# Shaping a minibinder against a Halanaerobium nucleotidyltransferase

A phenylalanine on a helix marks this site on the target, a putative nucleotidyltransferase from Halanaerobium. Lysines, other nonpolar side chains and a cluster of aspartates share the surface with it.

Target sequence: MQSGGKMLNREEIEKKVVEYFSKYTEVSAVYIFGSFNMDRFNDNSDLDLALIYFEAADKFEKFNLKLEFMAGLEKLLGRNIDIVDFVSADLKLKHKILDGKLIYCTDQSRRVKLEKKAILNYIDMKRFYDIYEKKLGKGF

The starting design, an 88-residue minibinder: EDEDEDEEEDDEELEELIKEAEEIVKEIIELSPFLGVSINAAELLEDADILIDPYEKGEPDPSFRKKLRRFLRQLRRLYDKLMEKLKQ

Structure prediction before any mutation:
């Protein structure tokens, strides 16, 4: 009997995640993406989070924080947590993150700038992928 | 012969965990772009370098074993996702 504890609904999950990250000045924004926003989300689903870190955070700090956050949130929520850094994500992953839900933000100007850049770059990259696929003879 | 077994077992265990982590990162880099999974392979490669390069140079992070186990837990879960996607 694996799931004998309380089941959290989406709103409760969001609240707990926001409260958790509100204790960390190193995090400027949090998105929930992936299956959380789909009808198939259930007690066994991983929780996919994307973070925008404070601008001054270096790669060593980001790595250490990610490990701490995954361990802390897994304990708090009783499920596997996957965390990705928005800034270092490739354009396809950034697009998937932006299809998700922004649940926490302390620096709206930085977030909006990063989102706009990602959207514009994705549009340009989509045109490149379309051209590449035509060259492979698989036109649509 | 057996007097240092605990120390030698710890070292062998660490080297096996490091090898596993490096192999998983390599597989994720090679396969994830083709499978449409939500994995940030570039971040994982950077994380592996941050953690493992100092160890190989004899200057490991003070919490190396703890961080390696946590990192490997993440990698194993991502690997399972990757393998499940391959079955689809």
């Amino acid at each position: 009997m694996q799931s004998g504890g309380k089941m959290l609904n989406r709103e409760e999950i969001e609240k707990k995640v926001v409260e958790y990250f509100s204790k960390y000045t190193e995090v400027s924004a949090v998105y929930i993406f992936g299956s959380f926003n789909m009808d198939r989300f259930n007690d066994n689903s991983d929780l996919d989070l994307a973070l925008i870190y404070f601008e001054a955070a270096d790669k060593f700090e980001k790595f250490n924080l990610k490990l701490e956050f995954m361990a802390g949130l897994e304990k708090l929520l009783g499920r596997n947590i996957d965390i990705v850094d928005f800034v270092s994500a490739d354009l396809k992953l950034k697009h998937k993150i932006l299809d998700g839900k922004l649940i926490y933000c302390t620096d709206q100007s930085r977030r909006v700038k990063l989102e706009k850049k990602a959207i514009l770059n994705y549009i340009d990259m989509k045109r490149f992928y379309d051209i590449y696929e035509k060259k492979l003879g698989k036109g649509f | 012969e057996d007097e240092d077994e605990d120390e030698e077992e710890d070292d062998e265990e660490l080297e096996e965990l490091i090898k596993e982590a490096e192999e998983i990162v390599k597989e994720i880099i090679e396969l994830s772009p083709f499978l449409g999974v939500s994995i940030n392979a570039a971040e994982l490669l950077e994380d592996a370098d941050i953690l493992i390069d100092p160890y190989e140079k004899g200057e490991p992070d003070p919490s190396f074993r703890k961080k390696l186990r946590r990192f490997l837990r993440q990698l194993r879960r991502l690997y399972d996702k990757l393998m499940e996607k391959l079955k689809q």

All structures and outcomes here are computed predictions, and none has been tested in the laboratory.

At the start, binder residues D47, I50 and L51 in helix 2 and F71 in helix 3 surround that phenylalanine, target F63. Binder E43 and D47 pair with target K66, while binder R77 and K81 reach the target's acidic residues. Each design below swaps binder residues and is compared with the reference, the best design so far.

## 1. L44M

Q: What does methionine do in place of leucine 44, in binder helix 2?

A: L44M is predicted to weaken binding and is dropped. Leucine only grazes target K66, and methionine keeps no stable contact, so the contacts explain little.

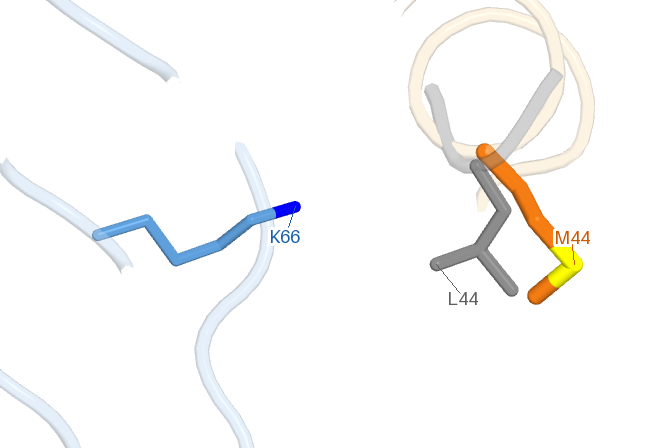
L44M near target K66, with the old side chain gray, the new one orange and the target blue. In every panel, a dashed line is a polar contact in that particular model; the text counts only contacts that most of the models share.

## 2. E46D

Q: What if the acid at binder position 46, in helix 2, is shortened?

A: With E46D, predicted affinity increases. Glutamate simply lies against target K59, whereas aspartate also forms a salt bridge with it, probably because the shorter chain positions its charge better. This design becomes the reference.

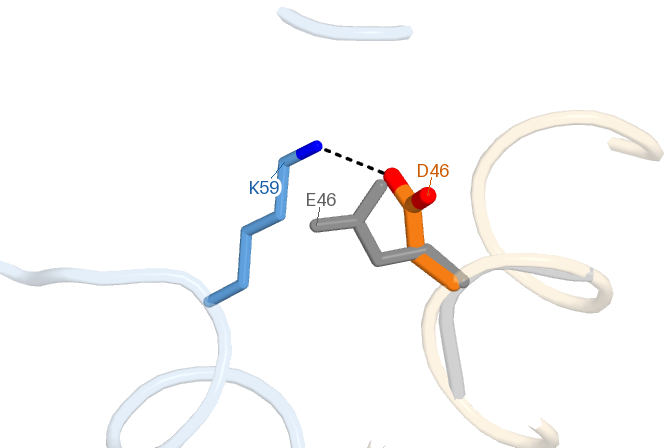
E46D beside target K59.

## 3. N40P

Q: How does proline fare at binder position 40, in the loop before helix 2?

A: N40P makes the modelled interaction stronger and is carried forward. Asparagine's hydrogen bonds to target S88 and the D85 backbone disappear, as does its contact with A89. Proline still rests against target V84 and L93, and binder Q74 gains a hydrogen bond to target K66. The ring may suit this nonpolar patch while stiffening the loop.

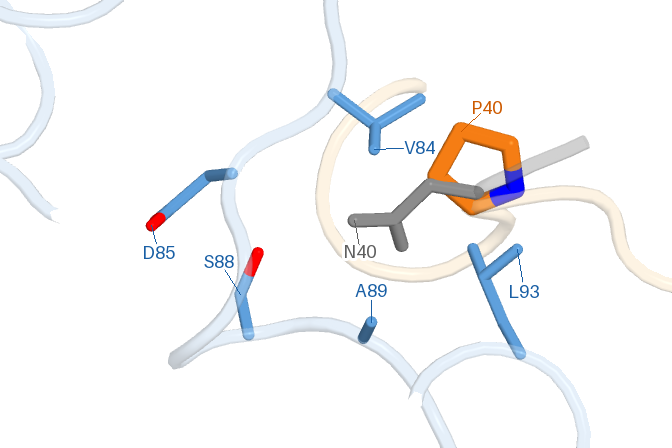
N40P with target V84, D85, S88, A89 and L93.

## 4. S38P

Q: What about another proline in that loop?

A: S38P leaves predicted binding about the same, so the reference stands. Serine and proline both touch target L93 and K96.

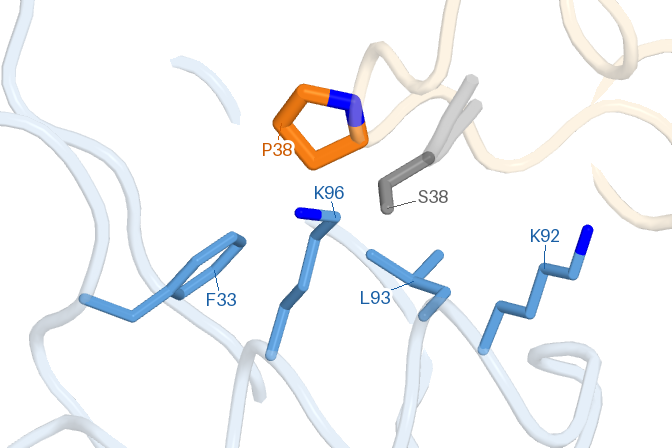
S38P with target F33, K92, L93 and K96.

## 5. F71L

Q: What happens when leucine replaces binder F71, in helix 3?

A: F71L is expected to hurt greatly and is dropped. Phenylalanine sits against target F63, but with leucine the binder cannot be placed reliably. Contact between the aromatic rings may anchor the interface.

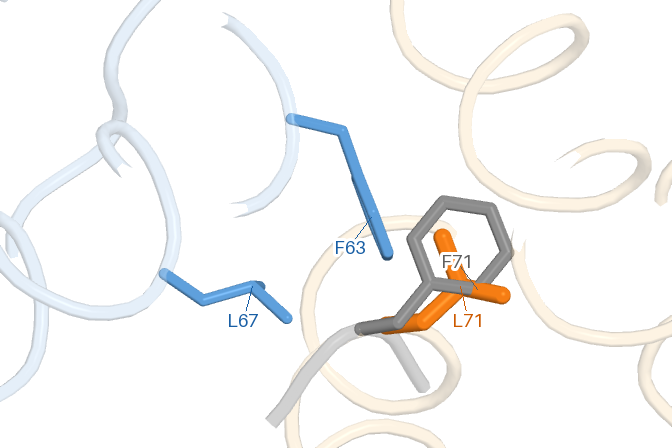
F71L, laid onto the earlier design's pose, with target F63 and L67.

## 6. L51F

Q: What does an aromatic ring do at binder position 51, in helix 2?

A: Predicted binding is much weaker with L51F, so leucine stays. Either residue touches target F63, but other contacts vanish: binder S38 with target K96, binder Q74 with target K66, and binder K81 with target D48. The larger ring perhaps shifts the whole binder.

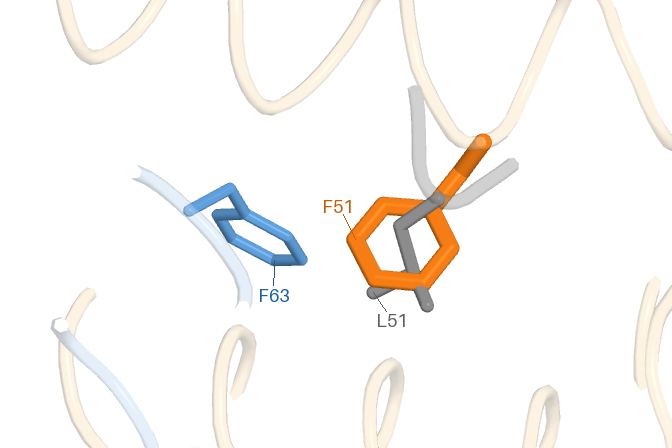
L51F beside target F63.

## 7. Q74Y

Q: How does tyrosine compare with glutamine at binder position 74, in helix 3?

A: Predicted affinity holds roughly steady with Q74Y, and the reference is unchanged. Both residues meet target M70. Tyrosine trades a hydrogen bond to target K66 for contact with target D82, apparently an even exchange.

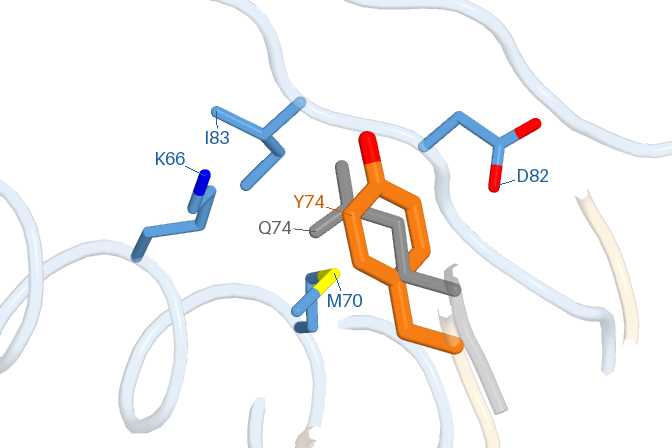
Q74Y with target K66, M70, D82 and I83.

## 8. P60F

Q: What if phenylalanine replaces binder P60, in the loop before helix 3?

A: P60F makes little difference to the modelled interaction and is not kept. Neither residue makes lasting contact with the target.

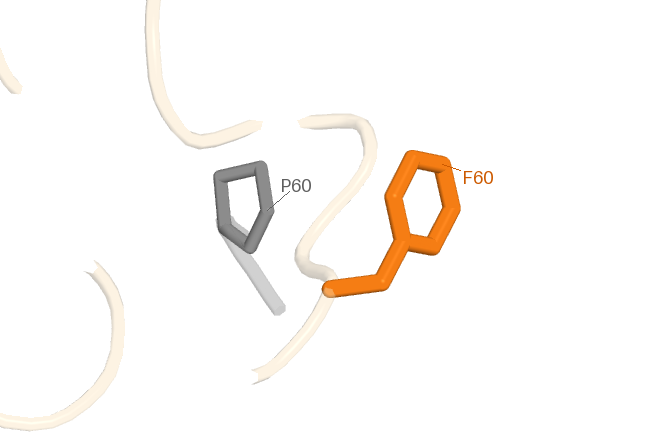
P60F, with no target residue near enough to draw.

## 9. I39S

Q: What follows from a small polar residue at binder loop position 39?

A: I39S sharply decreases predicted affinity and is dropped. Isoleucine only brushes target L93, and serine brushes D90 and L93. Meanwhile, binder S38 moves from target K96 to K92. These small changes hardly explain the loss, though isoleucine may support the loop's shape.

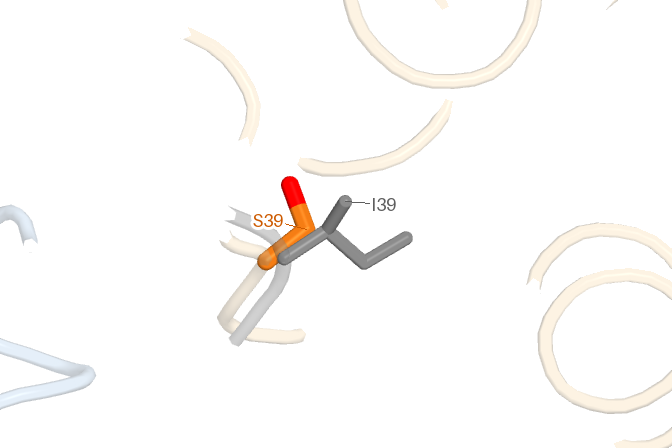
I39S, with no target residue near enough to draw.

## 10. F71I

Q: How does isoleucine fare at binder position 71?

A: The modelled interaction gets much weaker with F71I, so phenylalanine stays. As with leucine, no reliable binding arrangement emerges. Hydrophobicity alone seems insufficient opposite target F63.

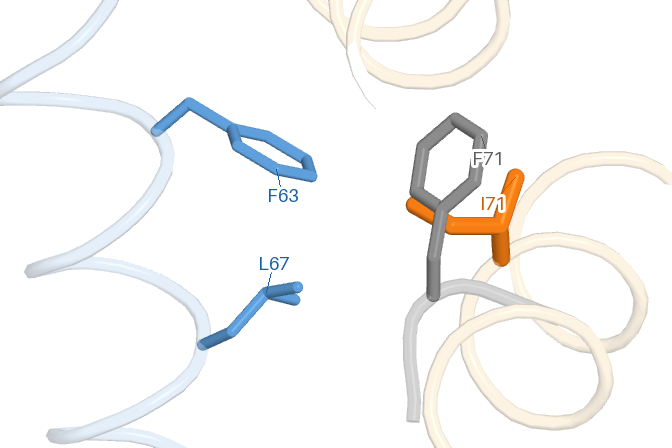
F71I with target F63 and L67.

## 11. E43D

Q: What if the acid at binder position 43, in helix 2, is shortened?

A: E43D is expected to hurt and is not kept. Glutamate forms a salt bridge with target K66 and a hydrogen bond to the target's D85 backbone. Aspartate loses both, bonds to target S88, and brings its negative charge near that of D85. This position appears to need the longer reach.

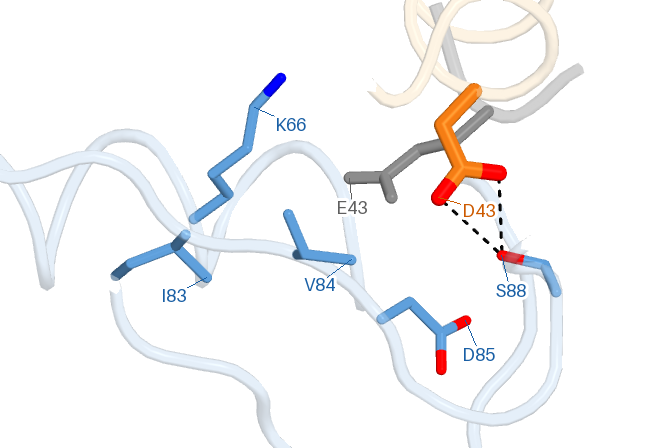
E43D with target K66, V84, D85 and S88.

## 12. R77Y

Q: What does tyrosine do in place of binder R77, in helix 3?

A: R77Y is predicted to weaken binding, so arginine stays. Arginine pairs with target D82 and hydrogen-bonds to the target's I81 backbone. Tyrosine touches target D46 and D82 and bonds to D48, while binder Q74 gains a hydrogen bond to target D82. These neutral partners probably cannot replace a positive charge among so many acids.

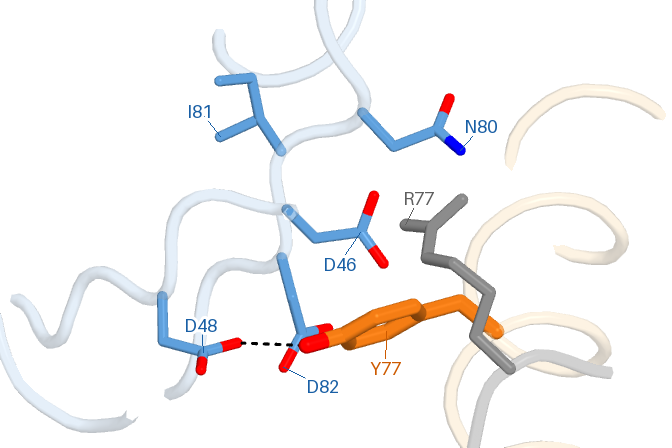
R77Y with target D46, D48, N80, I81 and D82.

## 13. I50Y

Q: What about tyrosine at binder position 50, in helix 2?

A: Predicted affinity decreases steeply with I50Y, which is dropped. Isoleucine nestles among target K59, F60 and F63, while the tyrosine design has no dependable placement. The ring may be too large for that space.

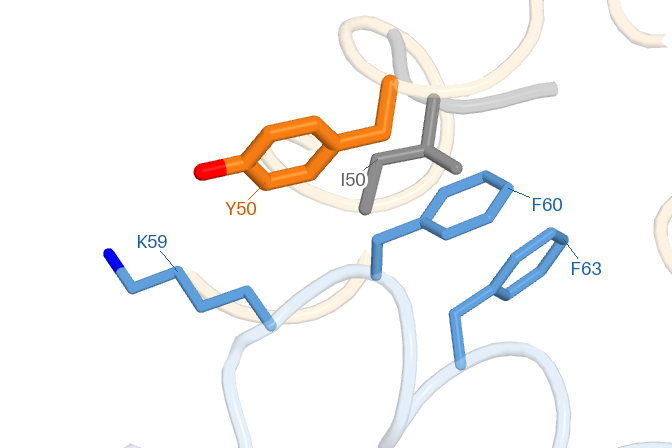
I50Y with target K59, F60 and F63.

## 14. G36Q

Q: What happens when binder loop residue G36 gains a side chain?

A: With G36Q, predicted binding is essentially unchanged, and glycine stays. Glycine has no stable target contact in the reference. Glutamine hydrogen-bonds to target K92, but a surface bond may gain little over bonding to water.

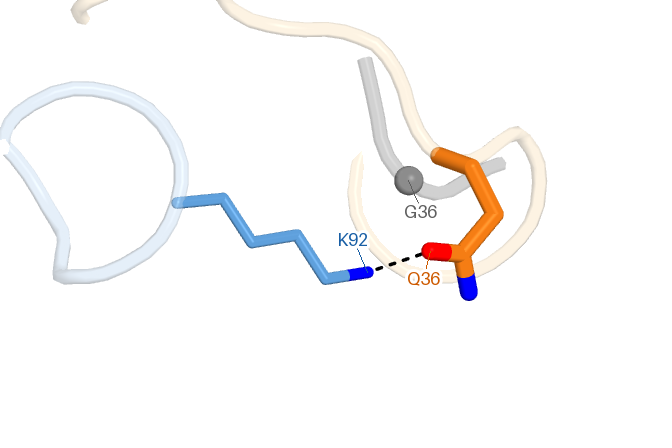
G36Q beside target K92.

## 15. P40A

Q: How does alanine compare with proline at binder loop position 40?

A: P40A makes the modelled interaction weaker, so proline stays. Alanine keeps contact with target V84 but not L93. Binder Q74 also loses its bond to target K66, and binder R77 its bonds to target I81 and D82. Proline may therefore help seat the binder as a whole.

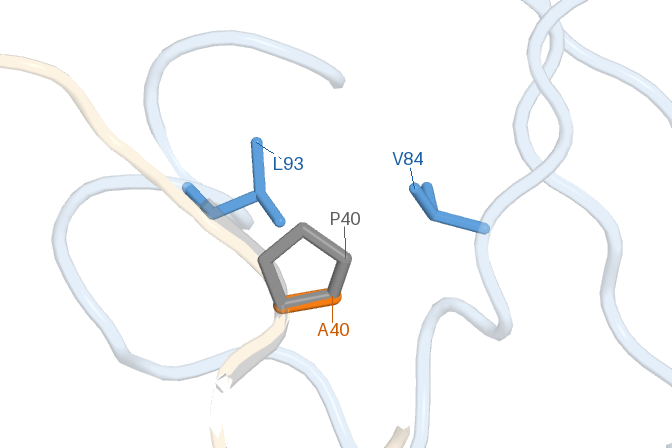
P40A with target V84 and L93.

## 16. L17R+S38P+Q74Y

Q: What comes of combining arginine in binder helix 1 with the earlier swaps at 38 and 74?

A: L17R+S38P+Q74Y is predicted to strengthen binding and becomes the reference. Binder position 17 has no lasting target contact before or after. Binder P38 touches target K96 but loses serine's contact with L93, and binder Y74 meets target M70 and D82 while giving up K66. S38P and Q74Y are each neutral alone, and L17R is not tried alone, so no single swap earns the credit.

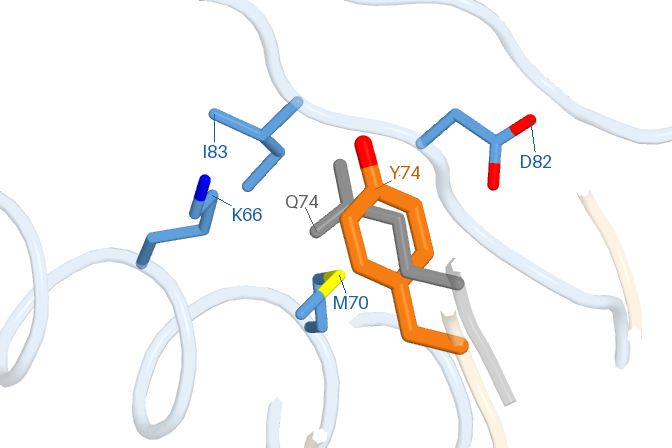
Q74Y with target K66, M70, D82 and I83.

## 17. D47Q+Y74F+R77Y

Q: What if binder positions 47, in helix 2, and 77 lose their charges while 74 loses its hydroxyl?

A: D47Q+Y74F+R77Y is expected to hurt severely and is dropped. The binder's position becomes uncertain. In the reference, binder D47 touches target F63 and pairs with K66, binder Y74 meets target M70 and D82, and binder R77 pairs with target D46, E74 and D82. Lost salt bridges are a plausible cause, and R77Y alone is unfavorable in design 12, but each swap's share here is unknown.

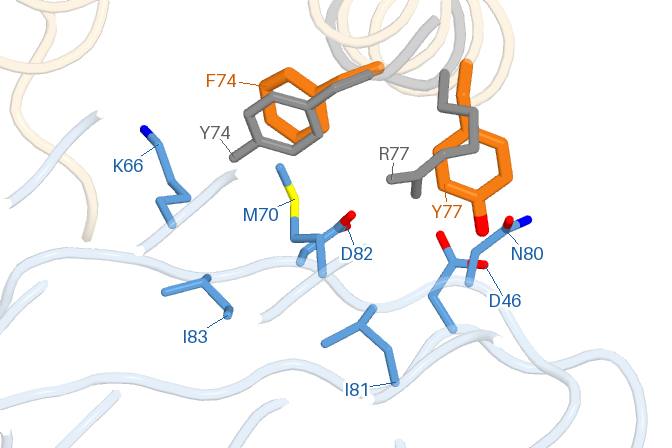
Y74F+R77Y, laid onto the earlier design's pose, with target D46, K66, M70, N80, I81 and D82.

## 18. F64E

Q: What does glutamate do in place of binder F64, in helix 3?

A: Predicted binding is far weaker with F64E, so the reference stands. Neither residue steadily touches the target. Binder P38 gains contact with target K92 and L93, and binder P40 with L93, while binder D46 loses its salt bridge to target K59. The effect seems indirect, perhaps through disturbed packing within the binder.

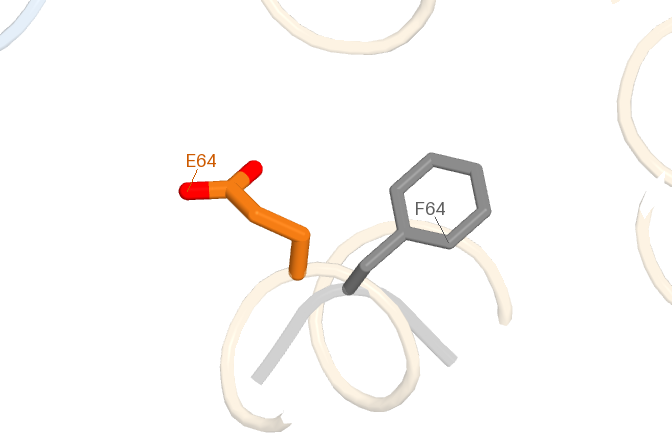
F64E, with no target residue near enough to draw.

## What this target wants

Design 16 is the best overall. It carries L17R+S38P+N40P+E46D+Q74Y, its interface is modelled with confidence, and its predicted binding is much stronger than the starting design's.

Final sequence: EDEDEDEEEDDEELEERIKEAEEIVKEIIELSPFLGVPIPAAELLDDADILIDPYEKGEPDPSFRKKLRRFLRYLRRLYDKLMEKLKQ

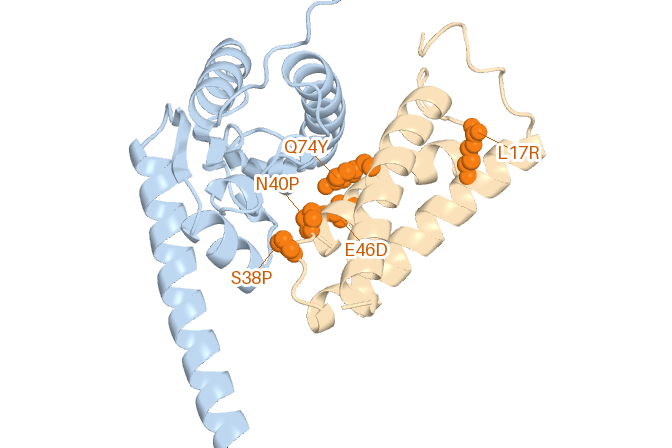
The final complex, with the target pale blue, the binder pale orange and side chains that differ from the start as orange spheres.

The predictions favor a closely fitted nonpolar cluster around target F63: phenylalanine at binder position 71, isoleucine at 50 and leucine at 51. Avoid trading the ring at 71 for an aliphatic chain, or adding aromatic bulk at 50 or 51.

Around that cluster, they favor complementary charges of suitable length: binder E43 and D47 for target K66, the shorter binder D46 for target K59, and binder R77 for the target's acids. Binder K81 also pairs with those acids, though no swap tests it. Avoid shortening binder E43 or removing the charge at 77.

In the binder's loop, they favor proline at 40, against target V84. Binder positions 36, 38, 60 and 74 tolerate the single swaps tried. Binder I39 and F64 are best kept hydrophobic, since polar replacements are predicted to weaken binding greatly despite little or no direct contact with the target.